The target was a bacterial alkylphosphonate uptake protein, or possibly one domain of it: MIVKDSNGTALADGDSVLVIKDLKVKGTSVTLKRGTLCKNIRLTDDEELIECNVEKVKGLVLRTEFLKKA

The starting design was an antibody Fv: VH: QVQLLESGGKLVKPGGSLRLSCAASGFSLRNFGMIWIRQAPGKGLEWISYINARGNYIIYADSLMGRFTISRDNAKNSLYLQMNSLRTEDTAVYYCARISVVAKPDPNGNRDFDHWGQGTLVTVSS VL: DIVMTQSPLSLPVTPGEPASISCRSSQSLLDEAGFNDLEWYLQKPGQSPQLLIYLGSRRDSGVPDRFSGSGSGTDFTLKISRVEAEDAGVYYCMQERSDPPTFGGGTKVEIK

Predicted starting complex, target first:
């Protein structure tokens, strides 16, 4: 299984990604603006989802279609 | 098919404790943030708590701080709510729900649809 | 906490007629990305709540287009262009601009 960003670039554990769209984490007050850096990603068992860290929020799961490798 | 099933609701005396479970099937719980919401009989909805996919970012409603603990066991595909020092006003149907991250603009809408369980009734009465 | 106030509390509607439900918040729900952090839910009799509208105006998957959400800031409206019998239930708005998220008190839509 190869996990790819929105541009088809391969992603790996520990990579950093940039958010390419404004995102709302529903159920919380958390909003990520386009251009936010998400650090230290972890691949999931779903090729369309990765886990990452944002400044104030750890362990967010985001769709790779909203991300590009930094 | 995505399913969430709450269990563990029962009659408990004031001051007691109870642990609710929420079993997920048809999807991997580890990929989603989860919430608990409750509804007292004949009343409106009340948000209780959120836990992120990893289990290391948690939010509680202020009125419940210190009495309830949300947790998850991703290996068992399950979400939990530990309720302590129960009061009669905690009587409610308790729902778990998975929630998603959404984008703007996103012409395809919410692809990771929210899904709610059927609820489990907790009654706190002497 | 942000207080959410719905009106009316009860709304009897004749099938085929429009319905309009108001939700007002004690603080602006516009976030730093320009989202209105407001959702609408329907709870049909005997069922768990279901999401209708998120981000103030976006319909959830599978929600009929007779449902529309509008408004911004503190003043929001859910409209049903032509009410059907299956639309009966209690409608709730919910904010998620500030933690904890909070619900409005609900609007019961009854079919006459």
């Amino acid at each position: 299984m190869i996990v790819k960003d929105s541009n088809g670039t391969a992603l790996a554990d520990g990579d950093s990604v940039l958010v390419i769209k404004d995102l709302k984490v529903k159920g919380t007050s958390v909003t990520l603006k386009r251009g936010t850096l998400c650090k230290n990603i972890r691949l999931t068992d779903d090729e369309e989802l990765i886990e990452c860290n944002v400044e104030k929020v750890k362990g967010l799961v985001l769709r790779t279609e909203f991300l590009k490798k930094a | 098919q995505v399913q969430l099933l709450e269990s563990g609701g029962k009659l408990v005396k004031p001051g007691g404790s109870l642990r609710l479970s929420c079993a997920a099937s048809g999807f991997s719980l580890r990929n989603f943030g989860m919430i608990w919401i409750r509804q007292a009989p004949g009343k409106g909805l009340e948000w209780i708590s959120y836990i992120n996919a990893r289990g290391n970012y948690i939010i509680y409603a202020d009125s419940l701080m210190g009495r309830f603990t949300i947790s998850r066991d991703n290996a068992k595909n399950s979400l939990y709510l530990q309720m302590n020092s129960l009061r009669t006003e905690d009587t409610a149907v308790y729902y778990c729900a998975r929630i998603s991250v959404v984008a703007k603009p996103d012409p395809n809408g919410n692809r990771d649809f929210d899904h709610w369980g059927q609820g489990t009734l907790v009654t706190v009465s002497s | 906490d942000i207080v959410m106030t719905q009106s009316p509390l009860s709304l009897p509607v004749t099938p085929g007629e429009p319905a309009s439900i108001s939700c007002r918040s004690s603080q602006s729900l516009l976030d730093e990305a320009g989202f209105n952090d407001l959702e609408w839910y329907l709870q049909k009799p005997g069922q768990s709540p279901q999401l209708l509208i998120y981000l103030g105006s976006r319909r959830d998957s599978g929600v009929p287009d007779r449902f529309s959400g509008s408004g911004s800031g503190t003043d929001f409206t859910l409209k049903i262009s032509r009410v059907e019998a299956e639309d009966a239930g209690v409608y709730y708005c919910m904010q998620e601009r500030s933690d904890p998220p909070t619900f409005g008190g609900g609007t019961k839509v009854e079919i006459k």

The site comprised strands and loops running from Lys21 to Lys33 and from Val57 to Phe66, together with Asp45, Leu49 and Glu51. CDR-H3 paired its backbone with the stretch from Asp22 to Lys26, CDR-H2 lay against Thr28 and the loop around Lys58, and VL gathered around Lys24. Numbering is sequential along each chain; antibody residues are marked VH or VL, and unmarked residues are the target's. All structures and binding effects here were computed, not observed.

The first step, VH N31Y + N52S + N56H, gave a better predicted binder. VH Asn31 had hydrogen-bonded to Asp45 and touched Leu49, whereas the tyrosine spread across Thr44, Asp46, Leu49 and Val61. VH Ser52 kept the hydrogen bond to the Lys58 backbone, VH His56 settled against Lys58, and VH Ala53 and VH Arg54 gained main-chain bonds to Gly59. Broader packing and a better-seated CDR-H2 plausibly shared the credit. This became the template, the design to which further mutations were applied and compared.

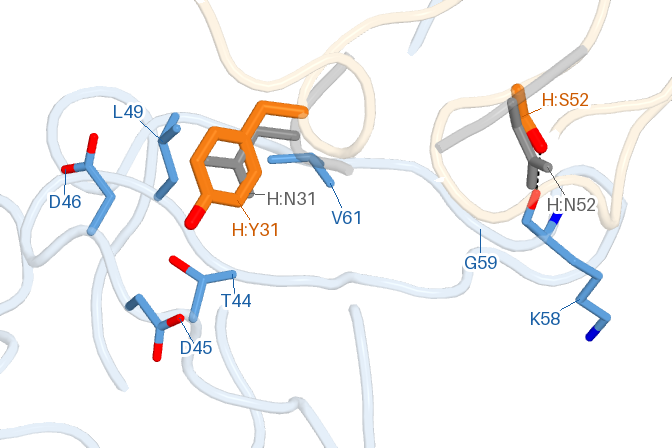
VH N31Y and N52S near Thr44, Leu49, Lys58 and Val61, with old side chains gray, new ones orange and target residues blue. Here and below, any dashes link polar atoms that lie close in one sampled model; the text goes by what most predictions agree on, which may be fewer bonds.

VH S52R + V101L scored far below the template, and the complex could not be modelled with confidence. Arginine may have been too long and too positive for the serine's place beside Lys58. In CDR-H3, leucine moved the branch point of a side chain that had nestled against Leu23, Val25 and Leu62. Either could have been responsible.

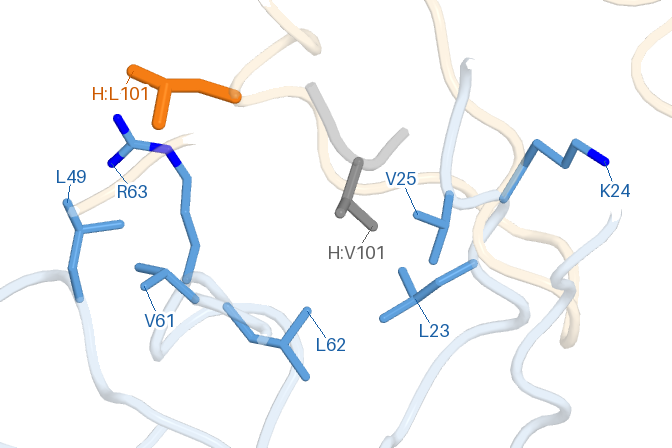
VH V101L, overlaid on the template's pose, near Leu23, Val25 and Leu62.

VH Y57R + D114N was predicted to impair binding severely, again leaving no reliable pose. VH Tyr57 had covered Val30 and Val57, and VH Asp114 had formed a salt bridge with Lys26. Both mutations made the antibody more positive, probably a poor match for this lysine-rich surface.

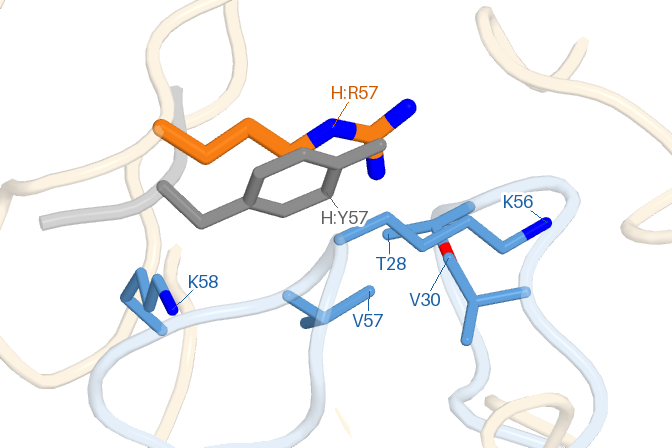
VH Y57R, superposed on the template's pose, beside Val30, Val57 and Lys58.

With VH S52T + Y57F, the modelled interface deteriorated sharply, and the Fv had no dependable placement. Threonine added a methyl group where serine bonded to the Lys58 backbone, and phenylalanine kept the ring that had covered Val30 and Val57 but dropped its hydroxyl. The contacts did not explain so large an effect from such conservative mutations.

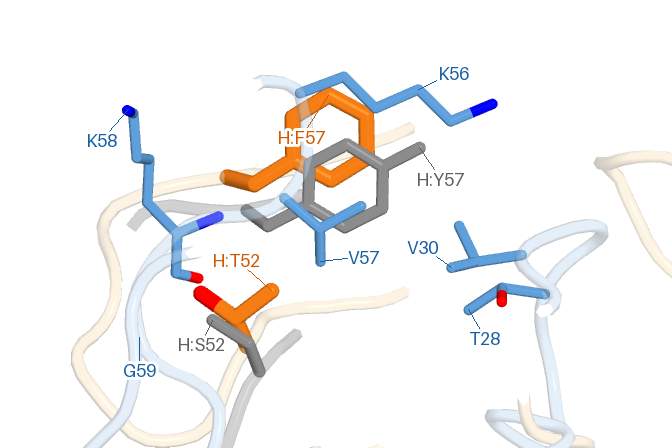
VH Y57F and S52T, placed on the template's pose, near Val30, Val57 and Lys58.

VH Y50R + VL E39S + VL Y54R made a much poorer predicted binder, with no trustworthy pose. VH Tyr50 had rested on Gly27 and Thr28, VL Glu39 had paired with Lys26, and VL Tyr54 had only grazed that lysine. Removing an acid and adding arginines nearby likely made the surroundings of Lys26 repulsive.

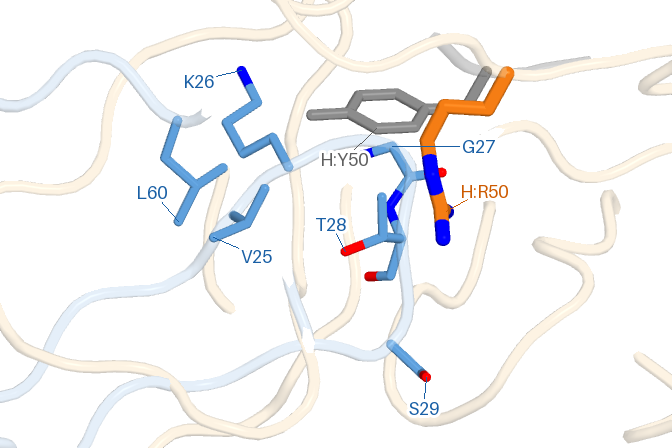
VH Y50R, overlaid on the template's pose, by Lys26, Gly27 and Thr28.

VH Y31W + VL Y54F also scored far below the template. The tryptophan kept Thr44 and Val61 and hydrogen-bonded to Asp45, but gave up Asp46 and Leu49, while VL Phe54 made no lasting contact. VH Asp106 gained a salt bridge to Lys21, yet the CDR-H2 main-chain bonds to Gly59 disappeared. The bulkier ring may have nudged that loop out of position.

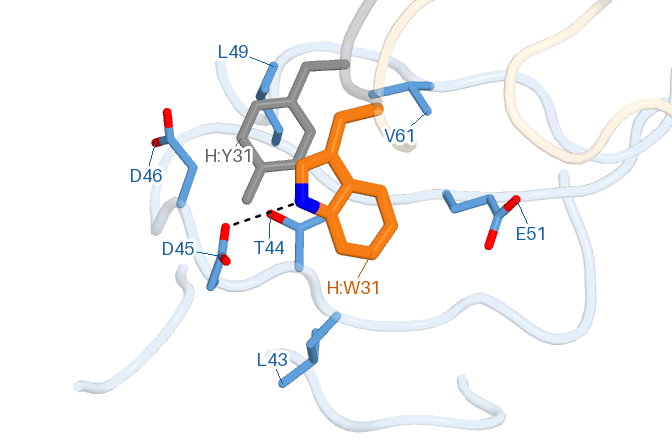
VH Y31W among Thr44, Asp45, Asp46, Leu49 and Val61.

VH R111F + VL D37Q was predicted to weaken binding greatly, and no convincing complex emerged. VH Arg111 had paired with Glu65, albeit close to the like charge of Arg63, and VL Asp37 had paired with Lys24. Neutral replacements could sustain neither salt bridge, which probably outweighed any relief near Arg63.

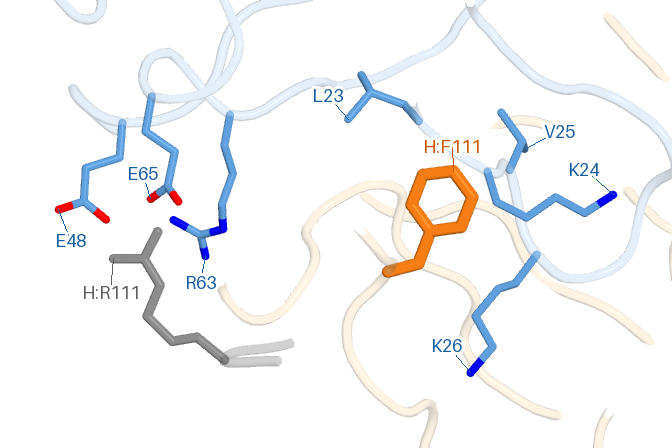
VH R111F, superposed on the template's pose, near Arg63 and Glu65.

The modelled interface deteriorated markedly with VH R54K + V102Y. The lysine still paired with Glu51 but lost the arginine's packing against it and the main-chain bond to Gly59. The tyrosine reproduced the valine's contacts with Lys24 and Lys26. Elsewhere, VH Ala53 let go of Gly59 and VH Lys104 approached the like-charged Lys24. Keeping the charge at VH 54 had not been enough to keep CDR-H2 seated in this variant.

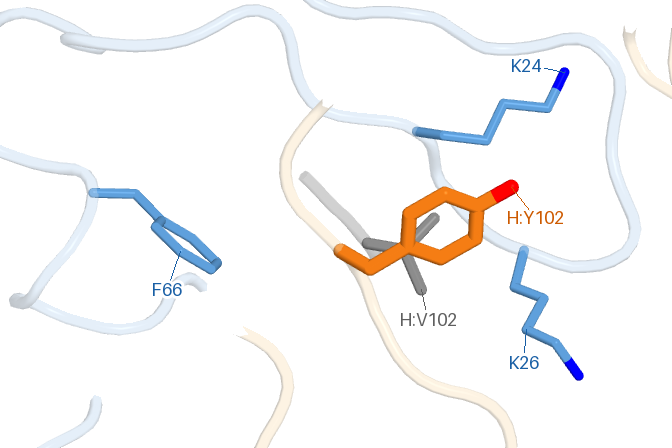
VH V102Y beside Lys24, Lys26 and Phe66.

VH Y50E + VL R97N scored far below the template and yielded no credible pose. VL Arg97 had only brushed Ser29, so suspicion fell more on the loss of the VH Tyr50 ring. The uncharged turn at Gly27 and Thr28 offered a carboxylate little to compensate for burial.

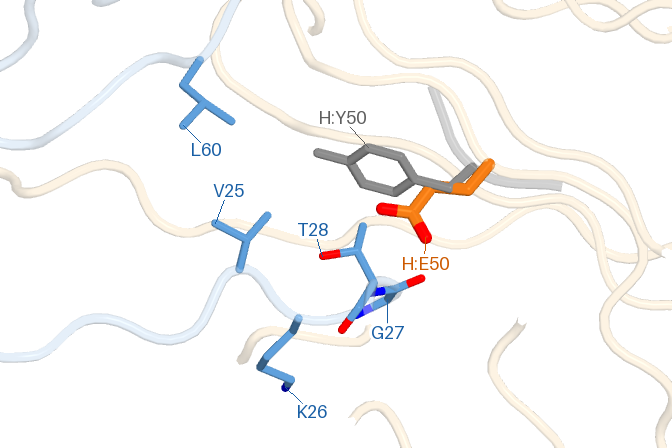
VH Y50E, placed on the template's pose, near Val25, Gly27 and Thr28.

VH R30K + V101I was predicted to improve binding. The lysine retained the arginine's salt bridge to Asp45, and the isoleucine met Leu23, Val25 and Leu62 just as valine had, so the contacts alone did not account for the gain. Isoleucine may have filled the hydrophobic patch more fully while keeping the β-branching that leucine lacks and that suits an extended backbone. Both mutations entered the template.

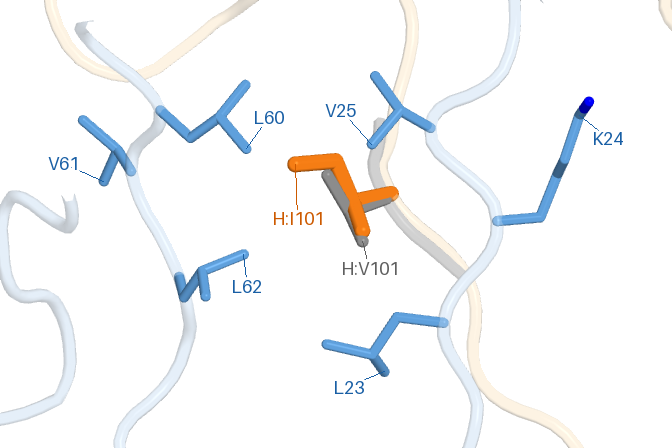
VH V101I against Leu23, Val25 and Leu62.

VH I101W + VL F35Y + VL L55F was a far poorer predicted binder, whose pose remained uncertain. Every replacement was larger than the original. Tryptophan probably overfilled the patch that isoleucine had occupied, while the VL mutations may have crowded Lys24, which VL Phe35 and VL Leu55 had both contacted.

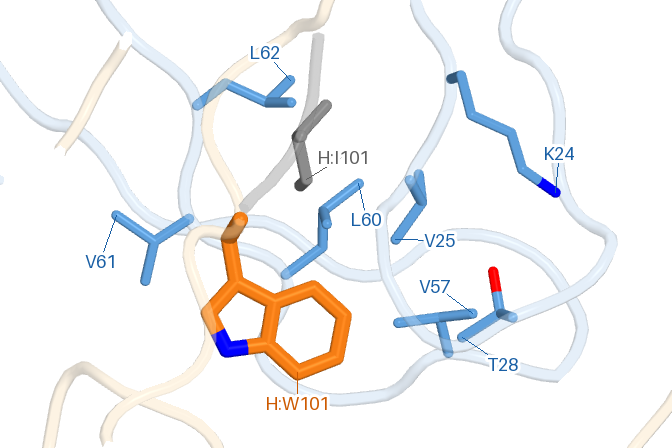
VH I101W near Val25, Leu60 and Leu62.

VL D31S + D37E was predicted to impair binding substantially. The serine lost the aspartate's hold on Thr31. The glutamate kept the Lys24 salt bridge and itself bonded to Thr31, but VL Phe35 came away from Leu23 and Lys24, and VL Glu32 from Lys33. The longer acid may have displaced CDR-L1, or the serine may have left it less supported.

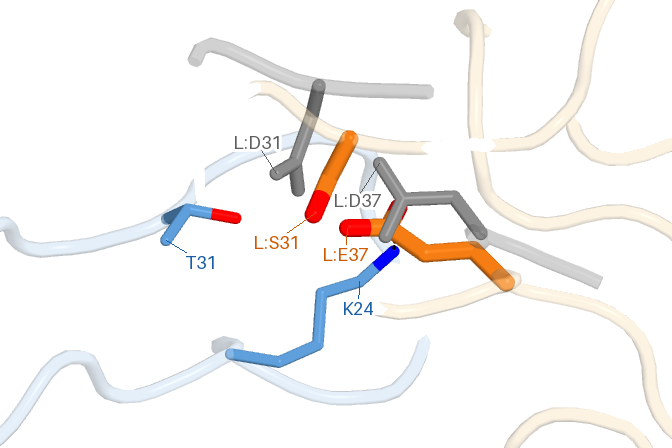
VL D37E and D31S near Lys24 and Thr31.

VH Y31N + I101P scored below the template. Restoring asparagine shrank the tyrosine's broad footprint to Leu49 alone. Proline made a main-chain contact with Lys26 but abandoned Leu23, Val25 and Leu62, and its neighbours VH Ser100 and VH Val102 lost their backbone bonds to Lys26 and Lys24. New packing by VH Val102 on Leu23 and Phe66 apparently compensated only in part.

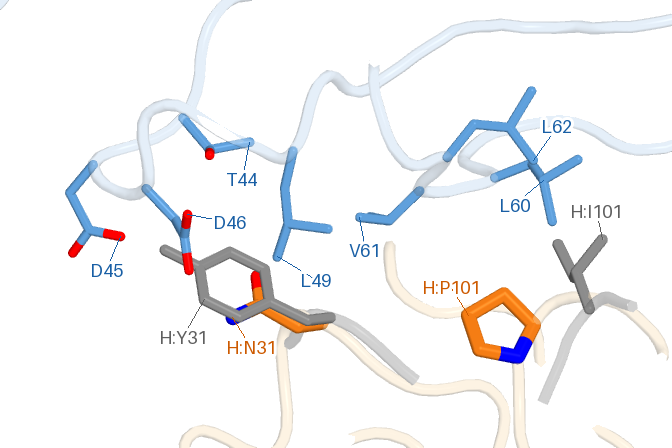
VH I101P and Y31N near Thr44, Leu49, Val61 and Leu62.

The modelled interface improved with VH A103P + VL P101L. The new proline kept the alanine's contacts with Lys21 and Phe66 and may have stiffened CDR-H3. In CDR-L3, leucine lay along Gly27, Thr28 and Ser29, a turn the old proline had scarcely reached, and VH Tyr50 gained packing on Val25 and Gly27. Fuller coverage of that turn plausibly offset the separation of VL Asp31 from Thr31. The pair was carried into the template.

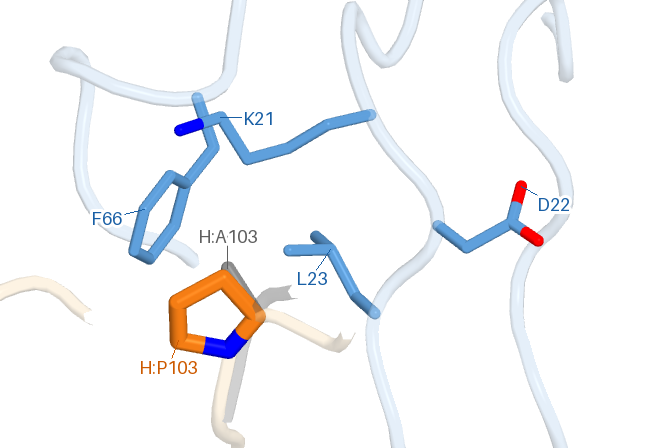
VH A103P beside Lys21 and Phe66.

VH Y50D + D106S scored far below this template, with no well-defined pose. VH Asp106 had made only marginal contact with Lys21, whereas VH Tyr50 had covered Val25, Gly27 and Thr28. As with arginine and glutamate, a charged residue here probably could not replace the ring, although none was tried alone.

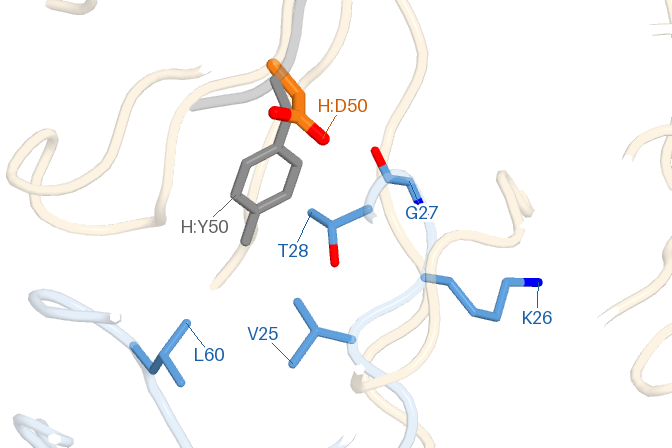
VH Y50D, overlaid on the template's pose, near Val25, Gly27 and Thr28.

VH Y57I + V102L gave a much poorer predicted binder that could not be placed reliably. VH Tyr57 had packed against Val30 and Val57 while its backbone bonded to Lys58, and VH Val102 had bonded to the Lys24 backbone and touched Lys26. Both replacements were hydrophobic, suggesting that shape mattered at one or both positions.

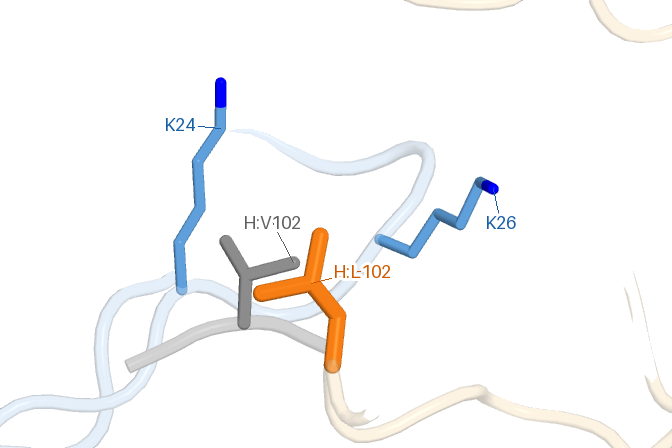
VH V102L next to Lys24 and Lys26.

The best design, with a confidently modelled interface and far better predicted binding than the start, carried VH R30K + N31Y + N52S + N56H + V101I + A103P and VL P101L: VH: QVQLLESGGKLVKPGGSLRLSCAASGFSLKYFGMIWIRQAPGKGLEWISYISARGHYIIYADSLMGRFTISRDNAKNSLYLQMNSLRTEDTAVYYCARISIVPKPDPNGNRDFDHWGQGTLVTVSS VL: DIVMTQSPLSLPVTPGEPASISCRSSQSLLDEAGFNDLEWYLQKPGQSPQLLIYLGSRRDSGVPDRFSGSGSGTDFTLKISRVEAEDAGVYYCMQERSDPLTFGGGTKVEIK

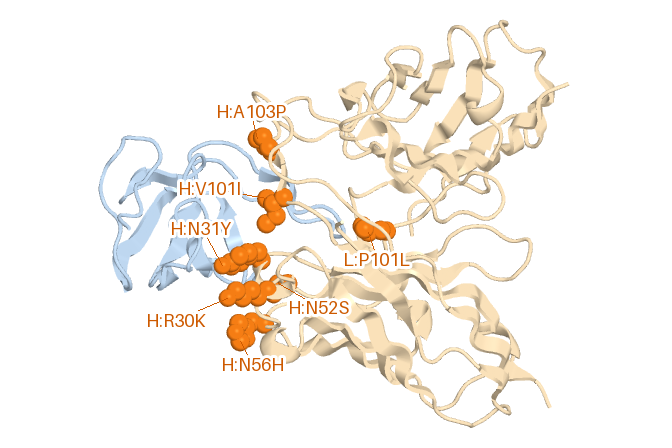
The final complex, with the target pale blue, the antibody pale orange and the mutated side chains as orange spheres.

Since mutations always came in combination, no single preference was isolated. Taken together, the predictions favored a CDR-H3 whose backbone followed Asp22 to Lys26, with β-branched isoleucine at VH 101 against Leu23, Val25 and Leu62, valine at VH 102 and proline at VH 103. They favored tyrosine at VH 31 over Leu49 and Val61, at VH 50 over the Gly27 turn and at VH 57 over Val30 and Val57, with leucine at VL 101 helping to cover the turn. CDR-H2 fared best with a small serine at VH 52, histidine at VH 56 and its backbone bonded to Lys58 and Gly59.

Around this core, the preferred design matched charges: VL Asp37 with Lys24, VH Asp114 and VL Glu39 with Lys26, VL Glu32 with Lys33, VH Asp112 with Arg63, VH Lys30 with Asp45 and VH Arg54 with Glu51. The predictions argued against neutralizing the acids facing Lys24 and Lys26, adding arginines near the target's lysines, placing a charge at VH 50, using tryptophan at VH 31 or VH 101, or interrupting the CDR-H3 backbone pairing with proline at VH 101.